# Nanobody mutations at a loop phenylalanine of a HypC/HupF chaperone

A phenylalanine in a surface loop, with an aspartate on the neighboring strand, marks the site studied here on the hydrogenase assembly chaperone HypC/HupF from Thermoprotei. The binder is a 122-residue nanobody (VHH), numbered sequentially rather than by an antibody scheme. All structures and binding outcomes are computed, not measured.

Target sequence: MGVPGRVVKILEEGLALVDFGGIQREVDVSFIPDVKPGDYVVVHAGVAVSRLDPQAAEEALQAWRRLLDEMDRLIEERLSEVESSARS

Starting nanobody: QVQLVESGGGLVQAGGSLRLSCAASGLTSSISVMGWFRQAPGKEREFVAAISRLGSTLYADSVKGRFTISRDNSKNTQYLQMNSLKPEDTAVYYCAAQAKGRGFGNRDDLYWGQGTQVTVSS

Co-folded model of the target and the binder:
């Protein structure tokens, strides 16, 4: 599953610093032609696999954040259900 | 400025394995990505696998889990290990290389080998 990010700067040929909504990581961008700061990329396992247009990228990042928040809530609900069952 | 030489093609029964090699010579320090494409009769050339200088890999969905690309940077050579071969894998396999900063999708900047035939019989 790929995660959208924004290229912050080029560290060296093939390697970029990419921002994932406040968390920055080094990413191999060798497969993306002419990558520049400000580009949006989809990243999987430390590798940029495609380029995104900026508007779609911002929407995907916001959806990704909401998904992670919802997963945290579902995990908390499951723990509460397990605790209730153990008492019954 | 870069020359690519493939080897390792041949005839194999379905379920078998082959290992392709591609050696690069010339201005090899300018190569950022190496990989393989294939072309079956009557079809367009399609992407198979790629490996960056940093060691990152990409695979076409049709070969993921069966093929492994690797690279020996000291020899400027890449390898494609093809396992669990199927008749659908029958094609001419082309080694390809991309110059630094150009990405792998820009075919005008690719260097190509001559191709090696892989035939998988059922």

In the starting model, the target's Phe31 is surrounded by the binder's Val33 in CDR1 and Ala50, Ser52, Ser56 and Leu58 in CDR2. Both serines also hydrogen bond to the target's Asp28, and the binder's Leu54 rests against the target's Leu15 and Asp28. Mutations always refer to the binder, and each trial starts from, and is compared with, the best design so far.

## CDR2 and CDR3

Trial 1. If A50I/S52R is made, binding is likely to be much poorer. Originally both residues touch the target's Phe31, and Ser52 hydrogen bonds to its Asp28, but the variant cannot be placed reliably. Arginine could in principle pair with aspartate, yet two larger side chains may overfill this space. The starting design is kept.

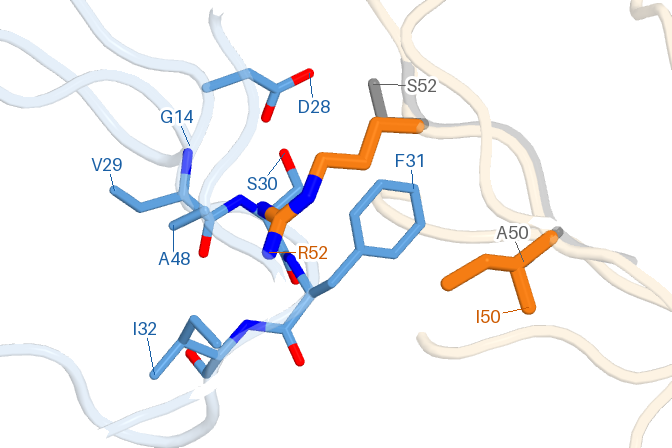
S52R/A50I laid onto the earlier pose near target Asp28 and Phe31, with old side chains gray, new ones orange and target residues blue. Here and below, any dashes link polar atoms that lie close in one sampled model; the discussion ignores those that don't recur across predictions.

Trial 2. The prediction for R102K/D109E places it above the starting design. Both CDR3 mutations conserve charge. Arg102 only grazes the target's Pro33, Asp109 has no lasting contact, and neither replacement holds one. Instead the binder repositions: its Ser30 hydrogen bonds to target Glu13, Gln98 bonds to the backbone of target Ser30, and Arg107 meets target Asp34. Any benefit appears indirect. Both mutations are carried forward.

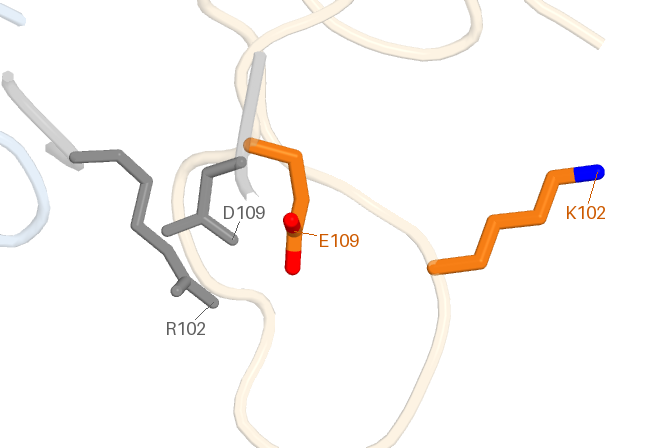
R102K/D109E, with the old binder laid onto the new pose and no target residue close enough to draw.

## Leu54 and the target's Gly14 and Leu15

Trial 3. If the binder takes on L54I/R107L, its engagement will likely be severely impaired. Leu54 in CDR2 covers the target's Gly14, Leu15 and Asp28, whereas isoleucine, which branches closer to the backbone, reaches only Asp28. Leu107 gives up the arginine's contact with target Asp34, and the neighboring Asp108 loses its hold on target Pro33 as the binder moves. Either mutation could be responsible, and neither is kept.

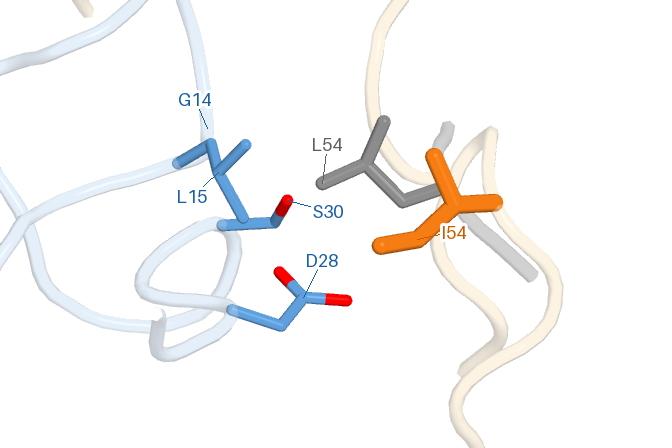
L54I beside target Gly14, Leu15 and Asp28.

Trial 4. The sequence containing S32A/L54I is predicted to bind much more loosely. The binder's Ser32 in CDR1 brushes target Glu13 and Ser30, and alanine loses even that. Ile54 again misses the target's Gly14 and Leu15. In the altered pose, hydrogen bonds from binder Ser30, Arg53 and Gln98 disappear, although Lys100 reaches target Glu13. The pair is discarded.

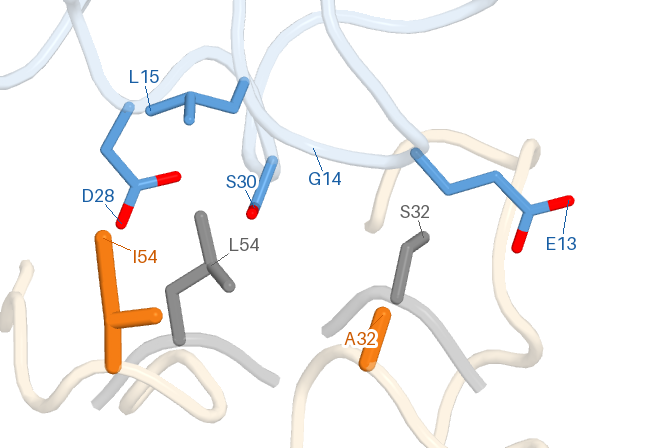
L54I/S32A near target Glu13, Gly14, Leu15, Asp28 and Ser30.

Trial 5. Once L54I/G105F is introduced, the modelled interaction weakens sharply. Ile54 retains only target Asp28, and Phe105 in CDR3, like the glycine before it, finds no stable partner in this shifted pose. The binder also loses hydrogen bonds to target Glu13. The recurring loss at Gly14 and Leu15 casts suspicion on isoleucine, though it is never tested alone. The trial 2 design stands.

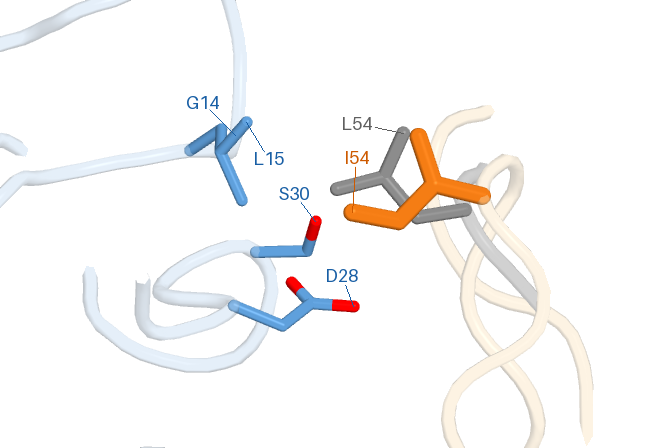
L54I with target Gly14, Leu15, Asp28 and Ser30.

## CDR3 beside the target's Pro33 and Asp34

Trial 6. If G103S/R107L is made, binding is expected to be far poorer. Ser103 gains a contact with target Pro33 that glycine lacks, but Leu107 again leaves target Asp34. The binder shifts, losing the hydrogen bonds from its Ser30 and Gln98. Removing a positive charge from beside an aspartate is a plausible cost. Neither mutation is retained.

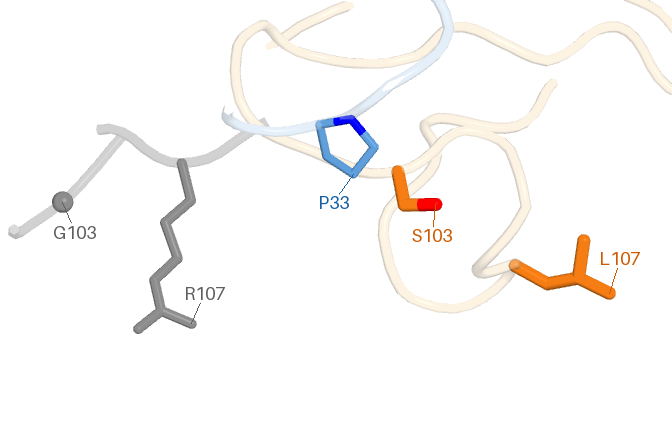
R107L/G103S near target Pro33, with the old binder laid onto the new pose.

Trial 7. The computation places R107Y/D108G well below the best design so far. Arg107 lies against target Asp34, while Asp108 contacts Pro33 and hydrogen bonds with Asp34 through backbone groups, despite their like charges. Tyrosine and glycine preserve none of this. A new salt bridge from binder Arg53 to target Glu12 apparently cannot compensate, and the variant is dropped.

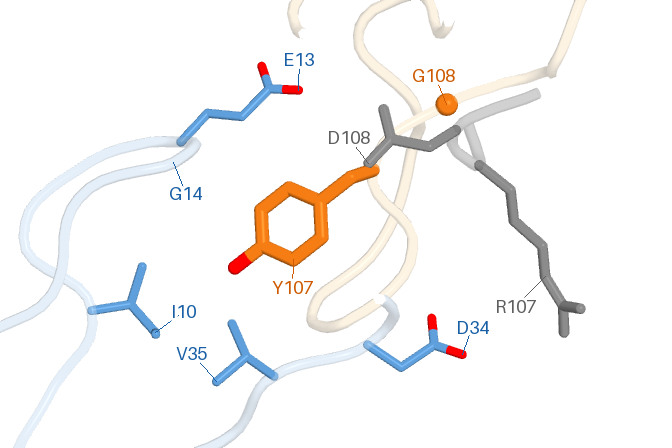
D108G/R107Y with target Glu13, Asp34 and Val35, the old binder laid onto the new pose.

## Ser52 and the target's Asp28

Trial 8. If the binder takes on S52N/R107G, its engagement is predicted to be greatly impaired. No dependable complex emerges. Asparagine can donate hydrogen bonds, but it may be too long to bond to target Asp28 while fitting against Phe31 as Ser52 does. Glycine also removes the side chain that meets target Asp34, so the cause is ambiguous. Both are rejected.

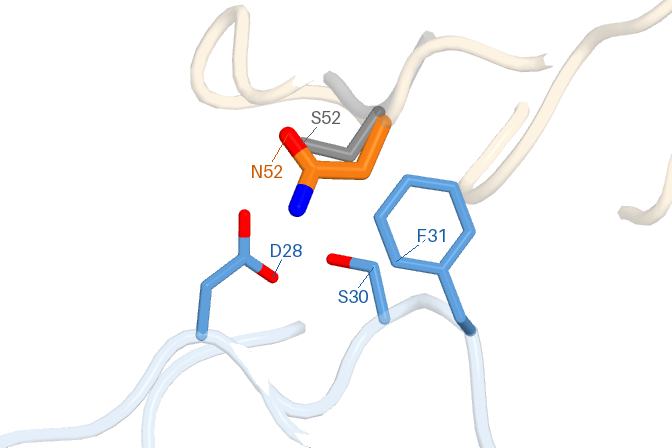
S52N laid onto the earlier pose beside target Asp28, Ser30 and Phe31.

Trial 9. The sequence containing S30F/S52L is expected to bind far more loosely. The binder's Ser30 and Ser52 hydrogen bond to target Glu13 and Asp28, respectively, and neither hydrophobic replacement can do so. The variant's placement is again uncertain. Arginine, asparagine and leucine at position 52 share this outcome, which suggests a need for a small side chain, although each comes with a second mutation. The trial 2 design remains.

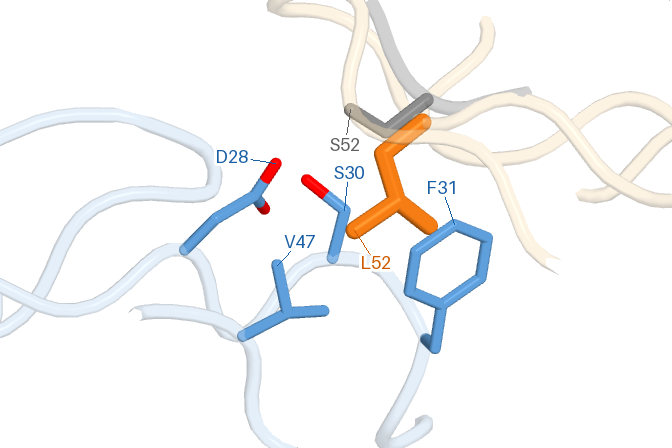
S52L laid onto the earlier pose near target Asp28, Phe31 and Val47.

## CDR1, CDR2 and the middle of CDR3

Trial 10. Once S32A/A99L/G105F is introduced, the predicted interaction strengthens. Ala32 merely skims target Ser30, and position 99 stays out of contact. Phe105, however, now meets target Phe31, offering ring-to-ring packing that glycine cannot. In the new pose, binder Gln98 also reaches Phe31 and Leu58 reaches target Val47, while binder Ser30 and Arg53 lose their hydrogen bonds to Glu13.

The aromatic contact is an attractive explanation, but no mutation is isolated. S32A and G105F each fared badly alongside L54I, so a losing combination need not condemn all its members. All three mutations are carried forward.

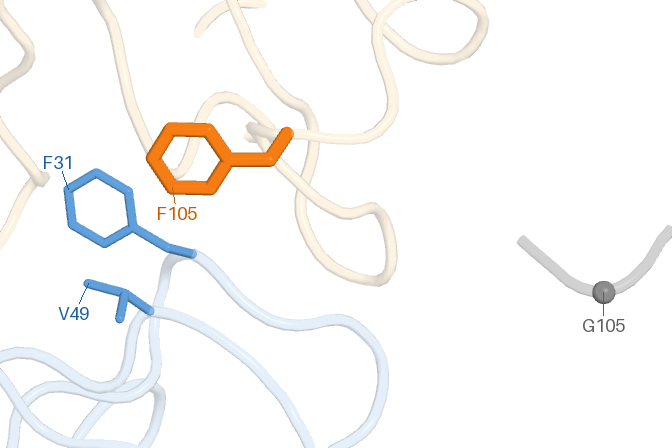
G105F beside target Phe31 and Val49, with the old binder laid onto the new pose.

Trial 11. If L54I/F104N is made, binding is likely to be much poorer. Phe104 lies against target Phe31 and forms a backbone-to-backbone hydrogen bond with it. Asparagine has the same backbone but lacks the ring that may hold it in position. With Leu54's fit against target Gly14 and Leu15 also altered, the model finds no convincing arrangement. The trial 10 design is kept.

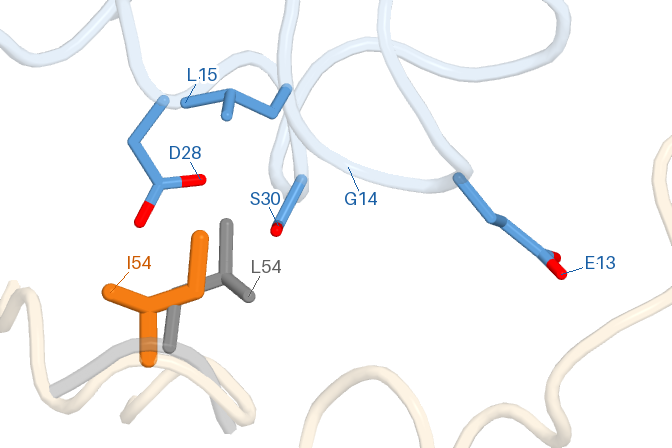
L54I near target Glu13, Gly14, Leu15 and Asp28.

Trial 12. The prediction for G103S/F104W places it above the best design so far. Trp104 keeps both the backbone hydrogen bond and the side-chain contact with target Phe31, while offering a broader ring. Ser103 lightly touches target Ile32, as well as the Phe31 and Pro33 that glycine grazes. Binder Phe105 gains contact with Ile32, whereas Ala50 leaves Phe31 and Leu54 leaves Asp28. A closer fit of CDR3 along the target loop may explain the gain. Both mutations are carried forward.

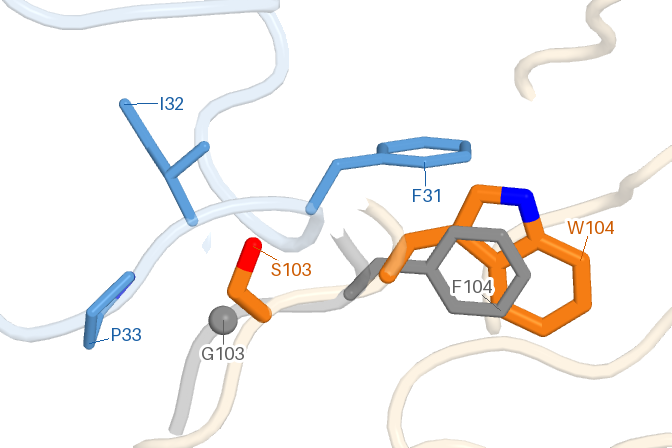
F104W/G103S against target Phe31, Ile32 and Pro33.

Trial 13. If the binder takes on L99A/K102R/S103G, its engagement will likely be severely impaired. All three restore starting residues. Position 99 remains out of contact, Arg102 skims the same target loop as lysine, and Gly103 loses only a faint touch on target Ile32. These contacts do not explain so large a drop, and an effect on CDR3 shape is only a possibility. The reversions are discarded.

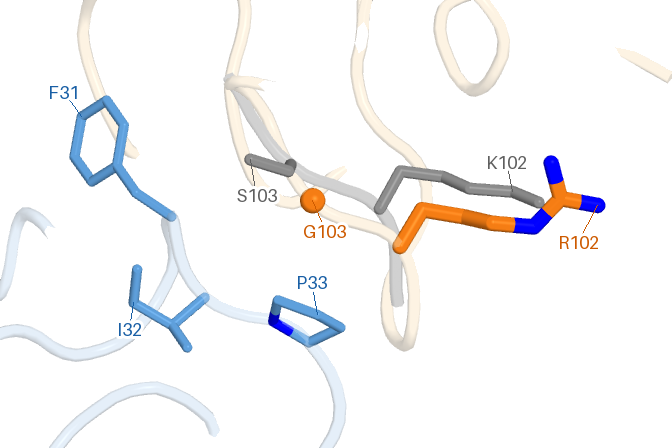
K102R/S103G near target Phe31, Ile32 and Pro33.

Trial 14. The sequence containing G101V/K102M is predicted to bind much more loosely. Gly101 and Lys102 sit only lightly against the target loop around Pro33, yet their replacement leaves no reliable model of the complex. Valine may forbid a backbone bend that glycine allows, and methionine removes a charge. The trial 12 design stands.

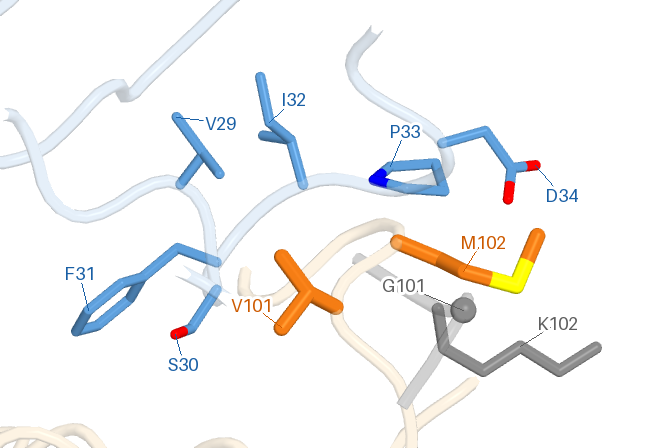
K102M/G101V laid onto the earlier pose along the target segment from Val29 to Asp34.

## The flanks of the target's Phe31

Trial 15. Once V33E/L54I/S56G is introduced, the modelled interaction weakens markedly. Binder Glu33 keeps valine's contacts with target Ser30 and Phe31, but puts a charge against the ring. Gly56 bonds to target Asp28 through its backbone, in place of the serine's hydrogen bond and packing. Binder Gln98 loses its hold on target Ser30 and Phe31. Here Ile54 does reach Gly14 and Leu15, so losing those contacts cannot explain every isoleucine result. None of the three is kept.

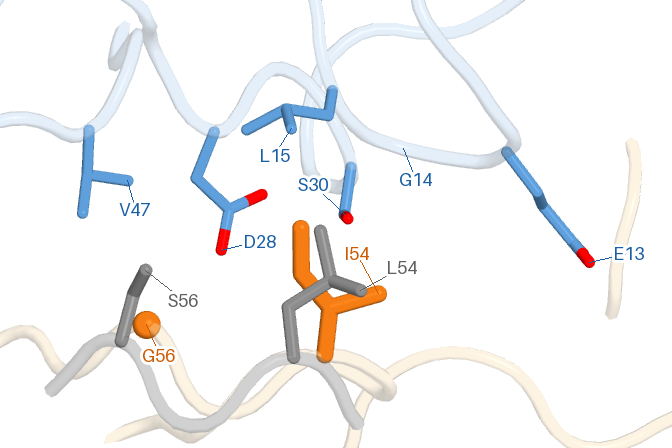
L54I/S56G near target Gly14, Leu15, Asp28 and Val47.

Trial 16. If L54T/F105T is made, binding is expected to be far poorer. Thr54 trades leucine's contacts with target Gly14 and Leu15 for a hydrogen bond to Asp28. Phe105 now spans the target's Phe31, Ile32 and Val49, and threonine holds none of them. The new polar contact seems a poor exchange for so much hydrophobic surface, and the pair is dropped.

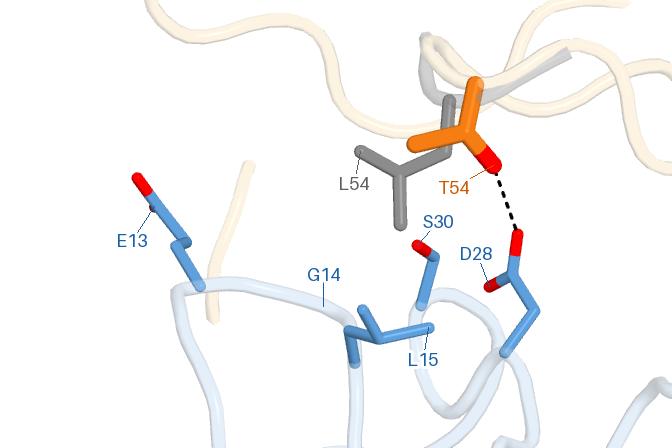
L54T beside target Gly14, Leu15 and Asp28.

Trial 17. The computation places A32F/F105I far below the best design so far. Binder Phe32 contacts target Glu13 and Ser30, where alanine only skims Ser30, and Arg53 gains a salt bridge to Glu13. Ile105, though hydrophobic, loses the whole patch that phenylalanine covers. The gains at the edge apparently do not offset this, and neither mutation is retained.

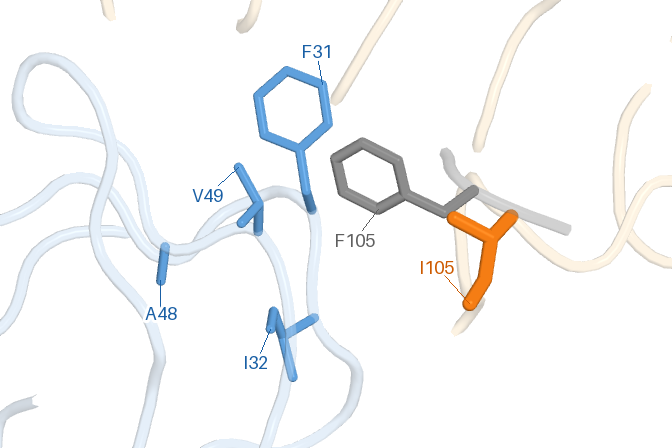
F105I near target Phe31, Ile32, Ala48 and Val49.

Trial 18. If the binder takes on F105L/E109D, its engagement is predicted to be greatly impaired. Leu105 only brushes target Val49 and no longer reaches Phe31 or Ile32. Position 109 makes no lasting contact with either side chain, though an indirect effect cannot be excluded. Together with threonine and isoleucine, leucine suggests that position 105 needs the reach and flat face of a ring. The pair is rejected.

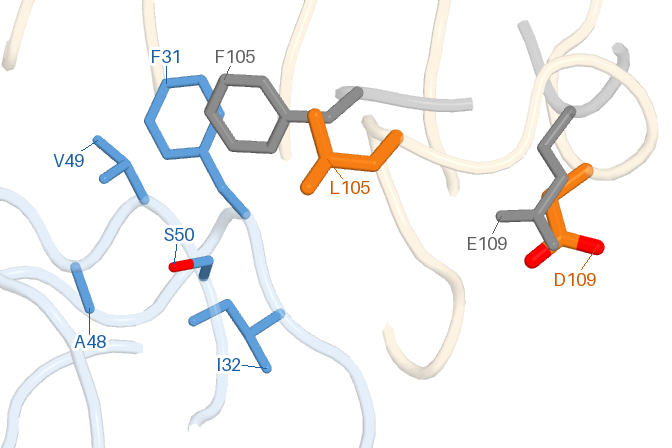
F105L/E109D with target Phe31, Ile32, Val49 and Ser50.

## The complete interface

The best design overall is that of trial 12, carrying S32A/A99L/R102K/G103S/F104W/G105F/D109E. It is predicted to bind far better than the starting nanobody, and its interface is modelled with confidence.

Final nanobody: QVQLVESGGGLVQAGGSLRLSCAASGLTSSIAVMGWFRQAPGKEREFVAAISRLGSTLYADSVKGRFTISRDNSKNTQYLQMNSLKPEDTAVYYCAAQLKGKSWFNRDELYWGQGTQVTVSS

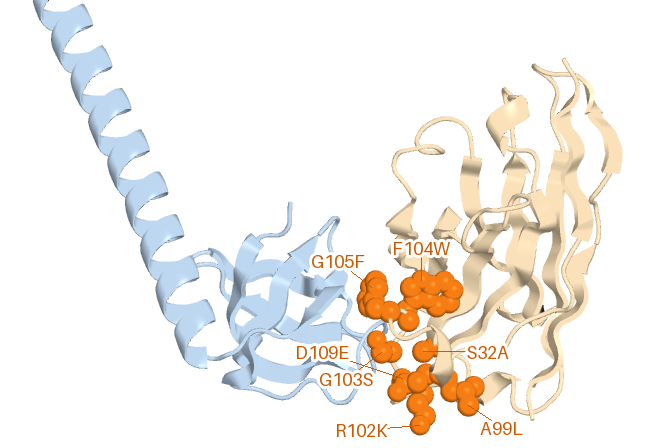
The whole final complex, with the target pale blue, the binder pale orange and side chains that differ from the start as orange spheres.

The predictions favor a binder that encloses the target's Phe31. Aromatic side chains suit CDR3: Trp104 lies against the ring and bonds to its backbone, and Phe105 extends to target Ile32 and Val49. Binder Val33 and Leu58 complete the hydrophobic surround, and Gln98 both touches the ring and bonds to the backbone of target Ser30.

Around this core, the models favor small hydroxyl side chains at binder positions 52 and 56 for target Asp28, leucine at 54 for target Gly14 and Leu15, and Lys100 for a salt bridge to target Glu13. They also support keeping the CDR3 residues Leu99, Gly101, Lys102 and Ser103, which make little direct contact, and Arg107, which meets target Asp34 in an earlier pose.

The predictions disfavor larger residues at 52, isoleucine or threonine at 54, a charge at 33, and nonaromatic residues at 104 or 105. Because every trial combines mutations, these preferences are inferences, best supported where a pattern recurs, as at binder positions 52, 54 and 105.